# Side-chain replacements in a minibinder against aldoketomutase

Target, aldoketomutase: MKFLHSMIRVTDVEKSLHFYTELLGLKLLRKKDYPQGRFTLYYLATEEGEPEIEFTHNWDTQEYTQGNNFGHFAFQVDNIYQLCERLEEAGITILRPPRDGHMAFIKDPNGISIELLQAGDALPPSDKWRNRESVGSW

Starting binder: QRNYTEEDFDRADEEIYEESSQDPEYQALAAAGTLTPDVVQRLIDAFAERNPEERDLYYAFAEELMEVMAAQ

Co-folded model of the target and the binder:
Amino acid sequence: MKFLHSMIRVTDVEKSLHFYTELLGLKLLRKKDYPQGRFTLYYLATEEGEPEIEFTHNWDTQEYTQGNNFGHFAFQVDNIYQLCERLEEAGITILRPPRDGHMAFIKDPNGISIELLQAGDALPPSDKWRNRESVGSW
Amino acid sequence: QRNYTEEDFDRADEEIYEESSQDPEYQALAAAGTLTPDVVQRLIDAFAERNPEERDLYYAFAEELMEVMAAQ
């Protein structure tokens, strides 16, 4: 058994692609249009051969609900402080700040929860983050 | 019996969509968000009957599209 991909539905493709590729560093591996069905599929991963996130863009659907069951994706990151600073500068709310130098939570443009985990040991305390309050829920 | 490639299905999709997208009924259903799989199937079947030289390709494409749409 091999885990191949997880699928999410997206409304704003450009915004979702920007978030996952430019901000998080994933690669867009392939795109498949189905014009007669009025949908497009996108496949993203941290690297070719790794597990993928599939975007389904239904051309005529303007919004989705998350329900109460959905969890989160998780990504291991090289420097959680640097990434969270870059995300915040790009207008992303840091819902659970990396106070411990180890873990943070954000949401993608579609409301999907994203867990960020520091590779290796937690980073030394940061004045910017150590006392930062959480916002909302994740 | 024929093994259609991804490029064959891409061509079929584009050919059918080019005609359907100009159809007022299609435009109205799409705008209302009511372009159901059944309607899409009927439009492809009608196109296939009007284009008998490649009818088998268009029916094979319809089958593929219905399976993919069911996963959406």

All structures and changes in binding described here come from prediction, not experiment.

## 1. I16Q and V68L

What happens with I16Q in binder helix 1 and V68L in helix 4?

Prediction: The variant ranks far worse than the starting design, which remains the incumbent. I16 lies against target Q36, and V68 against target Y34 and F39. The variant cannot be placed reliably; added polarity at 16 or added bulk at 68 could be responsible.

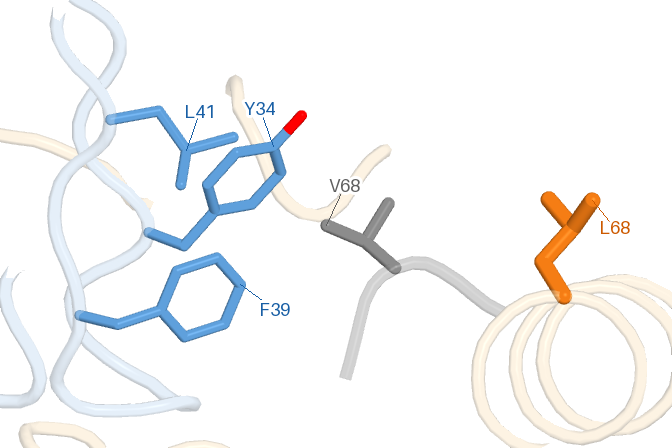
V68L overlaid on the incumbent's pose near target Y34, F39 and L41, with the old side chain gray, the new orange and the target blue. Here and below, any dashes link polar atoms that lie close in one sampled model; the discussion ignores those that don't recur across predictions.

## 2. L65N

How does L65N, in helix 4, affect binding?

Prediction: It is expected to hurt greatly. L65 nestles among target Y34, Q36, G37 and F39. Asparagine gives no dependable complex, probably because a small polar amide covers the two aromatic rings poorly.

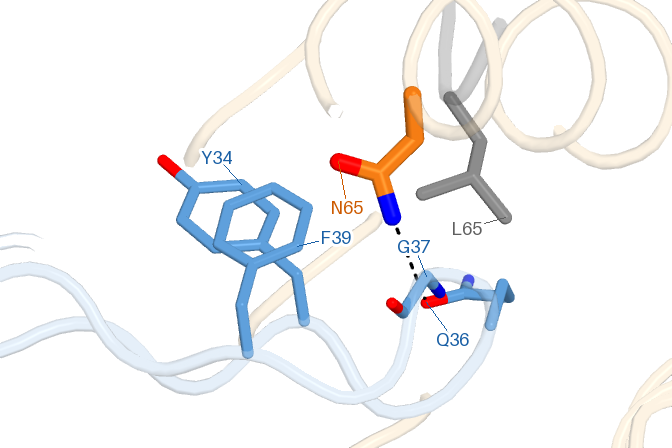
L65N beside target Y34, Q36, G37 and F39.

## 3. D10Q

What does D10Q do in helix 1?

Prediction: It is predicted to weaken binding. D10 forms a salt bridge with target K32. Glutamine's placement is uncertain, but a neutral amide cannot preserve that charge pairing, which likely explains the loss.

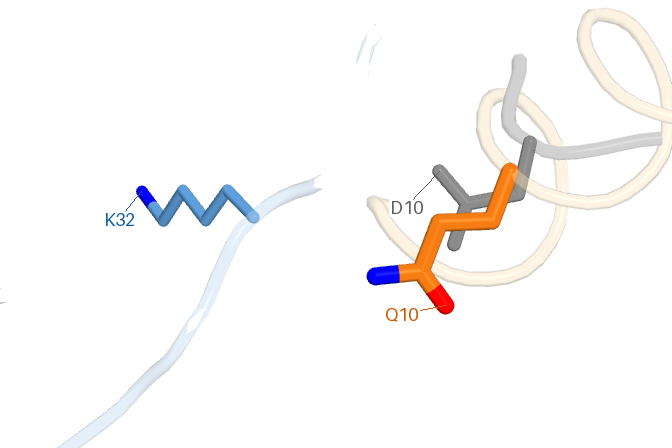
D10Q beside target K32.

## 4. L35E and L65Y

How do L35E, in a binder loop, and L65Y fare together?

Prediction: They rank far worse. L35 only grazes target R38, whereas L65 sits against the target's Y34 and F39 rings. Tyrosine may be too large there, though the unresolved binding mode and the second replacement leave the cause open.

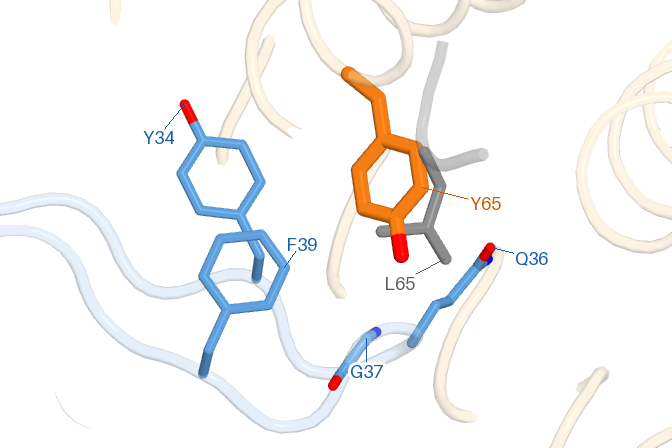
L65Y beside target Y34, Q36, G37 and F39.

## 5. Y26H and A71S

What follows from Y26H in helix 2 with A71S in helix 4?

Prediction: Predicted binding is reduced. Y26 rests against target R38, while A71 just brushes target M7 and R9. The smaller histidine may cover the arginine less well, but the new contacts are uncertain and the two effects cannot be separated.

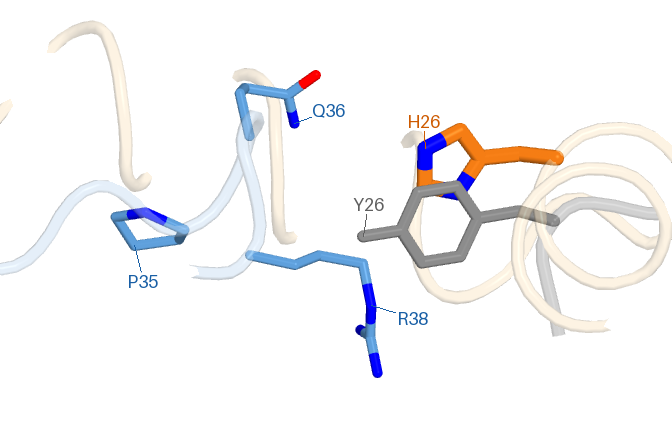
Y26H near target P35, Q36 and R38.

## 6. L65Q

How does L65Q compare with the incumbent?

Prediction: It is predicted to bind much more weakly, with no clear docking arrangement. Glutamine is longer than asparagine, yet also fails to replace leucine against target Y34 and F39. This suggests that the patch needs a nonpolar surface.

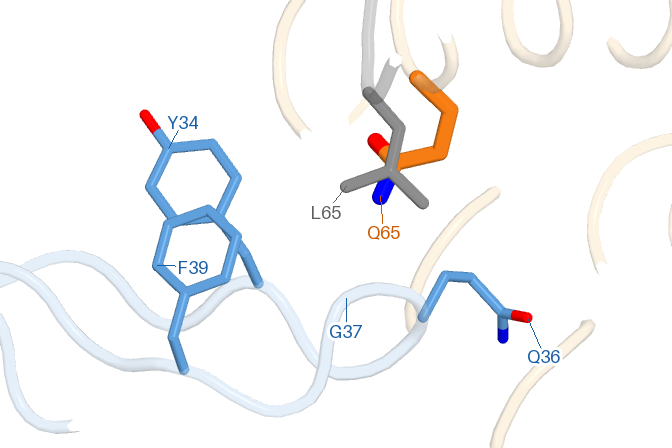
L65Q beside target Y34, Q36, G37 and F39.

## 7. D13N and F61L

What comes of pairing D13N in helix 1 with F61L in helix 4?

Prediction: The pair is expected to hurt. D13 lies along target Y34, P35 and Q36 and hydrogen-bonds to the Q36 backbone; F61 also contacts Q36. No trustworthy complex emerges, but a weaker hydrogen-bond acceptor or the missing ring might loosen this fit.

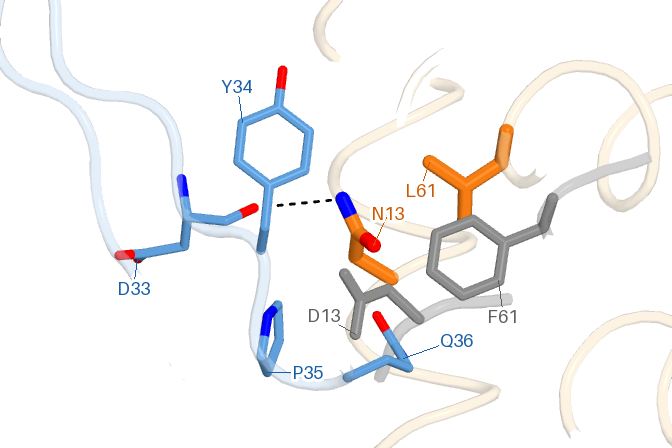
D13N and F61L near target D33, Y34, P35 and Q36.

## 8. Y26H and I44L

What if Y26H comes with I44L in helix 3?

Prediction: Predicted binding is greatly reduced. Y26 meets target R38 and I44 meets target Q36; where their replacements sit is unclear. The drop exceeds that of variant 5, so either leucine's different branching adds a penalty or A71S softens the earlier loss.

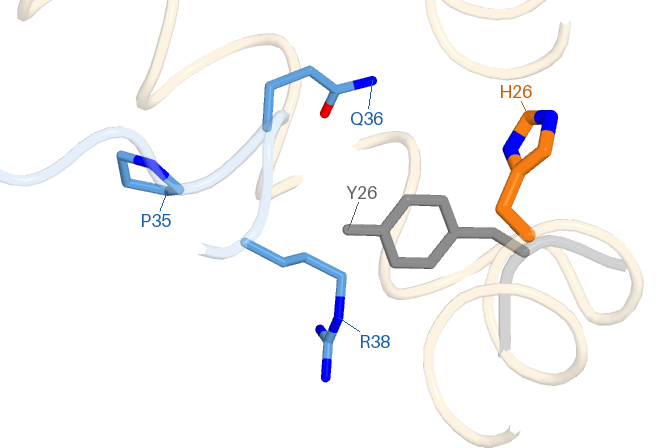
Y26H overlaid on the incumbent's pose near target P35, Q36 and R38.

## 9. E67D

What is the effect of E67D in helix 4?

Prediction: Predicted binding is essentially unchanged, and the incumbent stays. Neither acid makes a lasting contact with the target, so shortening the side chain while keeping its charge plausibly matters little.

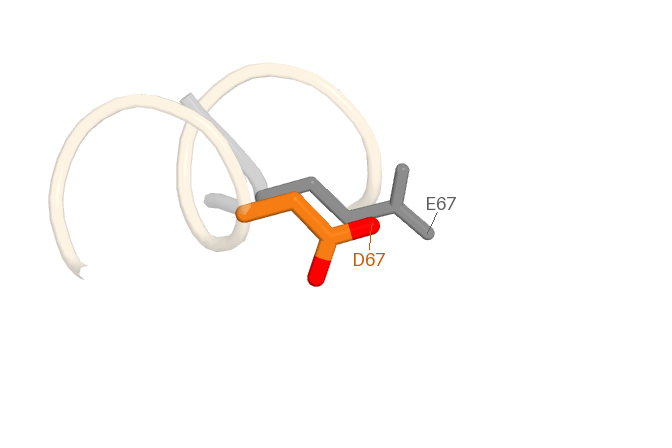
E67D, with no target residue close enough to draw.

## 10. Y26D and L65I

Where does a variant with Y26D and L65I rank?

Prediction: It ranks far worse and has no convincing placement. Aspartate removes the ring that lies on target R38, despite offering an opposite charge. Isoleucine stays nonpolar but branches nearer the backbone, which may fit target Y34 and F39 poorly. Either could account for the loss.

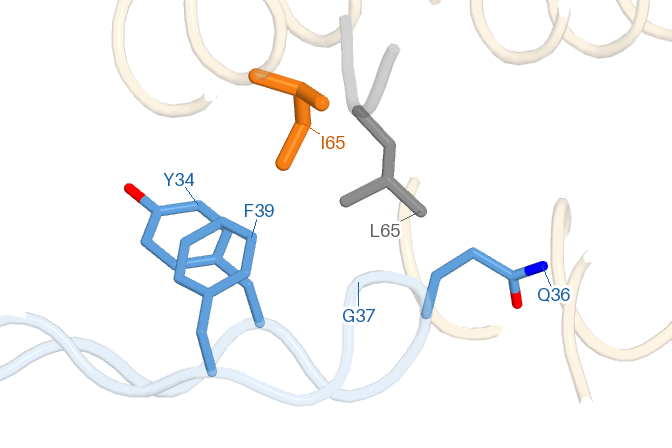
L65I beside target Y34, Q36, G37 and F39.

## 11. E6R

How does the binder respond to E6R in helix 1?

Prediction: The replacement is predicted to weaken binding sharply. E6 lies against target K32 and forms a salt bridge with it. The new geometry is uncertain, but arginine likely turns attraction into repulsion. As with D10Q, this lysine appears to favor acidic partners.

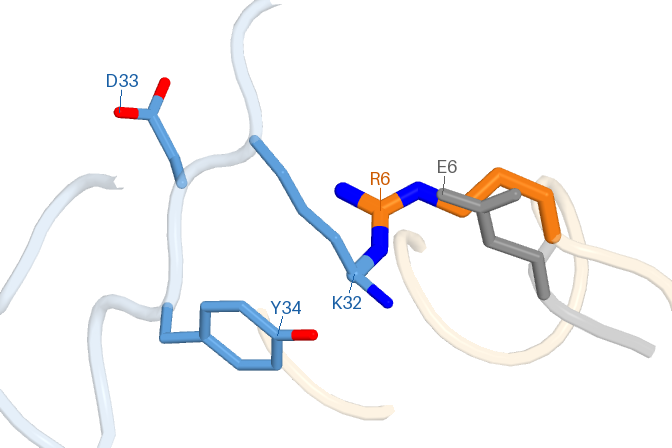
E6R near target K32, D33 and Y34.

## 12. L43F

What does L43F do in helix 3?

Prediction: The variant is predicted to bind much more tightly and becomes the incumbent. Both side chains only graze target Q36, so direct contact does not explain the gain.

Elsewhere, binder Y26 gains a hydrogen bond to the Q36 backbone and binder V40 settles against Q36. Binder D13 and F61 stop packing against Q36, and Y17 leaves target W59. The larger ring may adjust how the binder's helices sit around Q36.

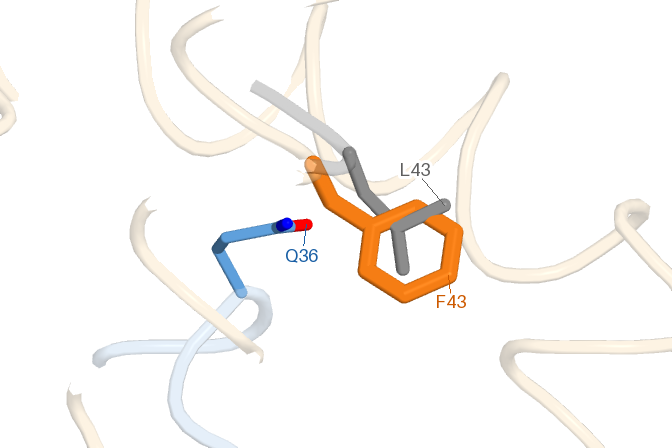
L43F near target Q36.

## 13. Y26H and L35Q

With F43 in place, how do Y26H and L35Q fare?

Prediction: They are expected to hurt badly. In this incumbent, Y26 and L35 both lie against target R38, and Y26 bonds to the target's Q36 backbone. Histidine may not reach that far, and glutamine may cover R38 poorly, though no reliable structure confirms either idea.

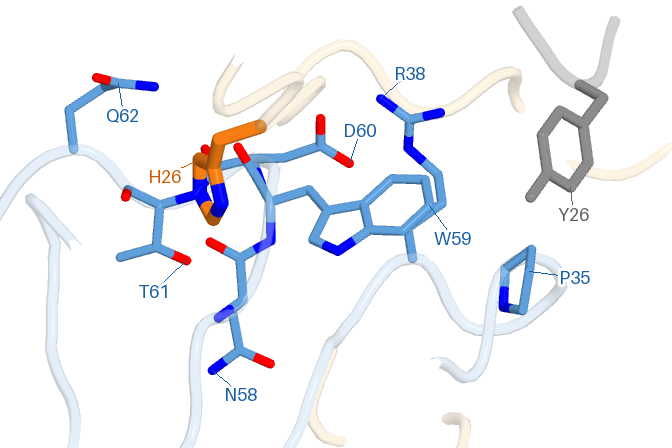
Y26H overlaid on the incumbent's pose near target residues including P35, R38 and W59.

## 14. I16V and E64Y

What happens when I16V is combined with E64Y in helix 4?

Prediction: Predicted binding is improved, and both replacements are kept. V16 preserves isoleucine's contact with target Q36. E64 scarcely reaches target Y34, whereas Y64 lies against it and hydrogen-bonds to it. Binder F61 also regains its Q36 contact. The tyrosine is a plausible source of the gain, but it is not tested alone.

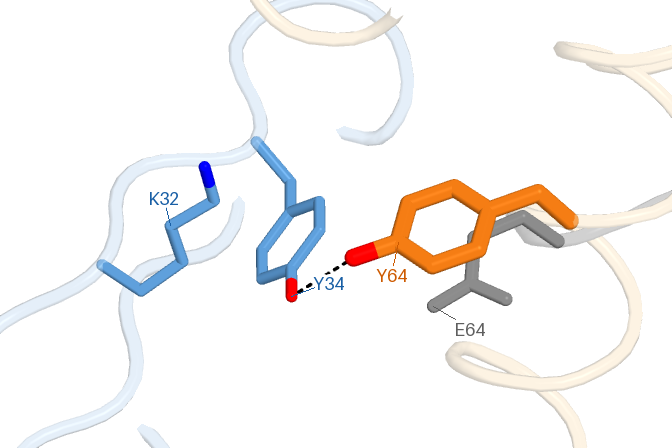
E64Y near target K32 and Y34.

## 15. Y26W and A30N

How do Y26W and A30N, both in helix 2, affect binding?

Prediction: This variant ranks far worse. N30 keeps alanine's contact with target R38 and adds a hydrogen bond. W26 touches target Q36 but loses tyrosine's bond to that backbone and its contact with R38. Those losses may outweigh the new bond, although neither replacement is isolated.

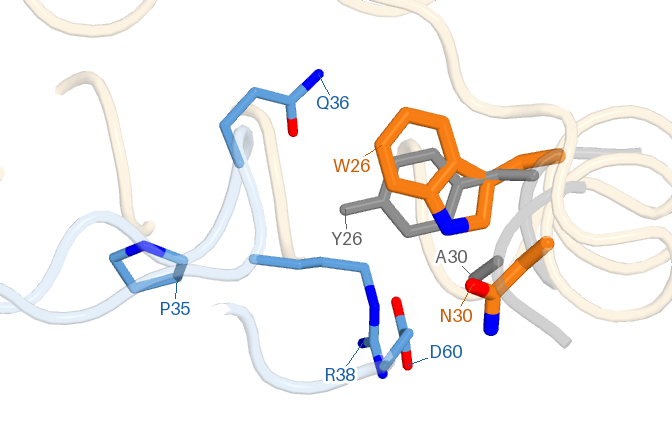
Y26W and A30N near target P35, Q36, R38 and D60.

## 16. Y59N and A71S

What results from Y59N and A71S in helix 4?

Prediction: The pair is expected to help and joins the incumbent. Binder position 59 has no persistent target contact before or after. S71 loses alanine's faint touch on target M7, and binder M69 leaves target G37. The contacts do not explain this gain.

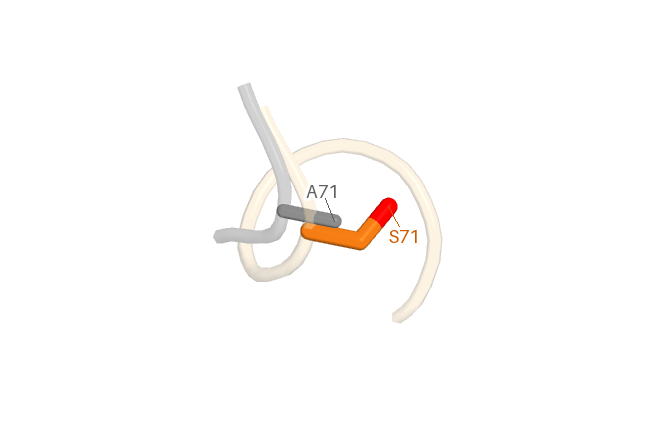
A71S, with no target residue close enough to draw.

## 17. V40Q

How does V40Q in helix 3 compare?

Prediction: It is predicted to bind more weakly. Q40 keeps valine's contact with target Q36 and adds hydrogen bonds to its backbone and side chain. Binder L65 and Q72 gain packing against target G37 and T56, respectively, while L35 loses target R38. That loss, or the cost of stripping water from an amide, may outweigh the new bonds.

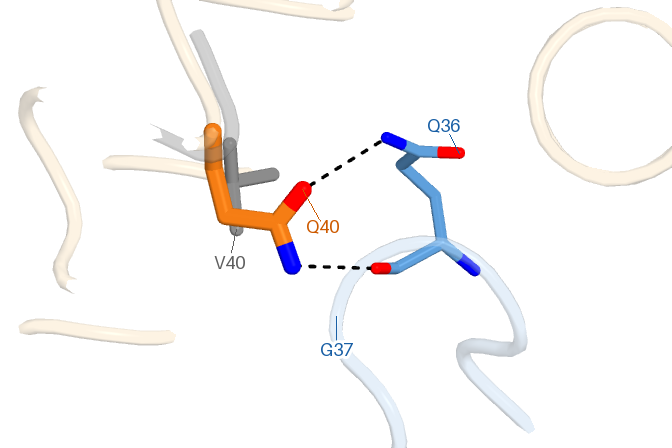
V40Q near target Q36 and G37.

## 18. Q72D

What does Q72D do at the binder's C terminus?

Prediction: It ranks worse. Q72 lies against target L41 and hydrogen-bonds to target E54 and T56. Aspartate keeps only the bond from its backbone to target R9 and brings a negative charge near E54. Lost contacts and repulsion probably both contribute.

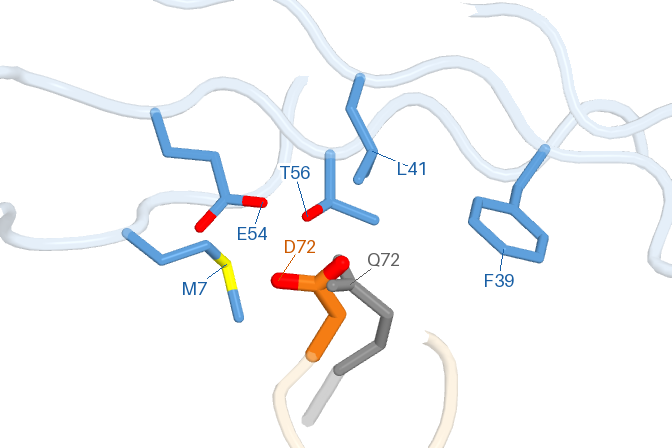
Q72D near target M7, F39, L41, E54 and T56.

## The final design and what the target favors

The best design carries I16V, L43F, Y59N, E64Y and A71S, and is predicted to bind far more tightly than the start.

Final binder: QRNYTEEDFDRADEEVYEESSQDPEYQALAAAGTLTPDVVQRFIDAFAERNPEERDLYNAFAEYLMEVMASQ

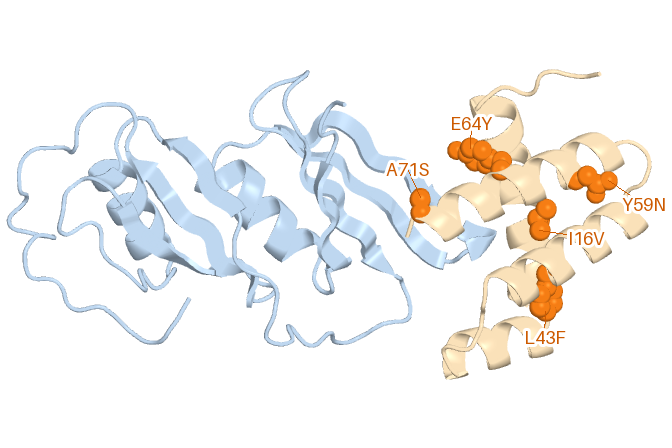
The final complex, with the target pale blue, the binder pale orange and side chains that differ from the start as orange spheres.

The predictions favor a binder that surrounds the target's stretch from K32 to F39. Acidic E6 and D10 pair with target K32. Around target Q36, binder D13, Y17, S20 and Y26 supply hydrogen bonds, while V16, V40, I44 and F61 supply nonpolar packing. Phenylalanine is favored at binder position 43, apparently indirectly.

Binder L65, V68 and M69 cover the aromatic patch of target Y34 and F39, with Y64 also meeting Y34. Binder Y26, A30 and L35 flank target R38, and neutral Q72 suits target E54 and T56.

The predictions argue against removing the acids facing K32, placing polar amides at binder positions 40 or 65, or putting an acid at 72. Tyrosine looks safest at 26, although it is only ever replaced alongside another residue. Extra hydrogen bonds alone do not ensure tighter predicted binding.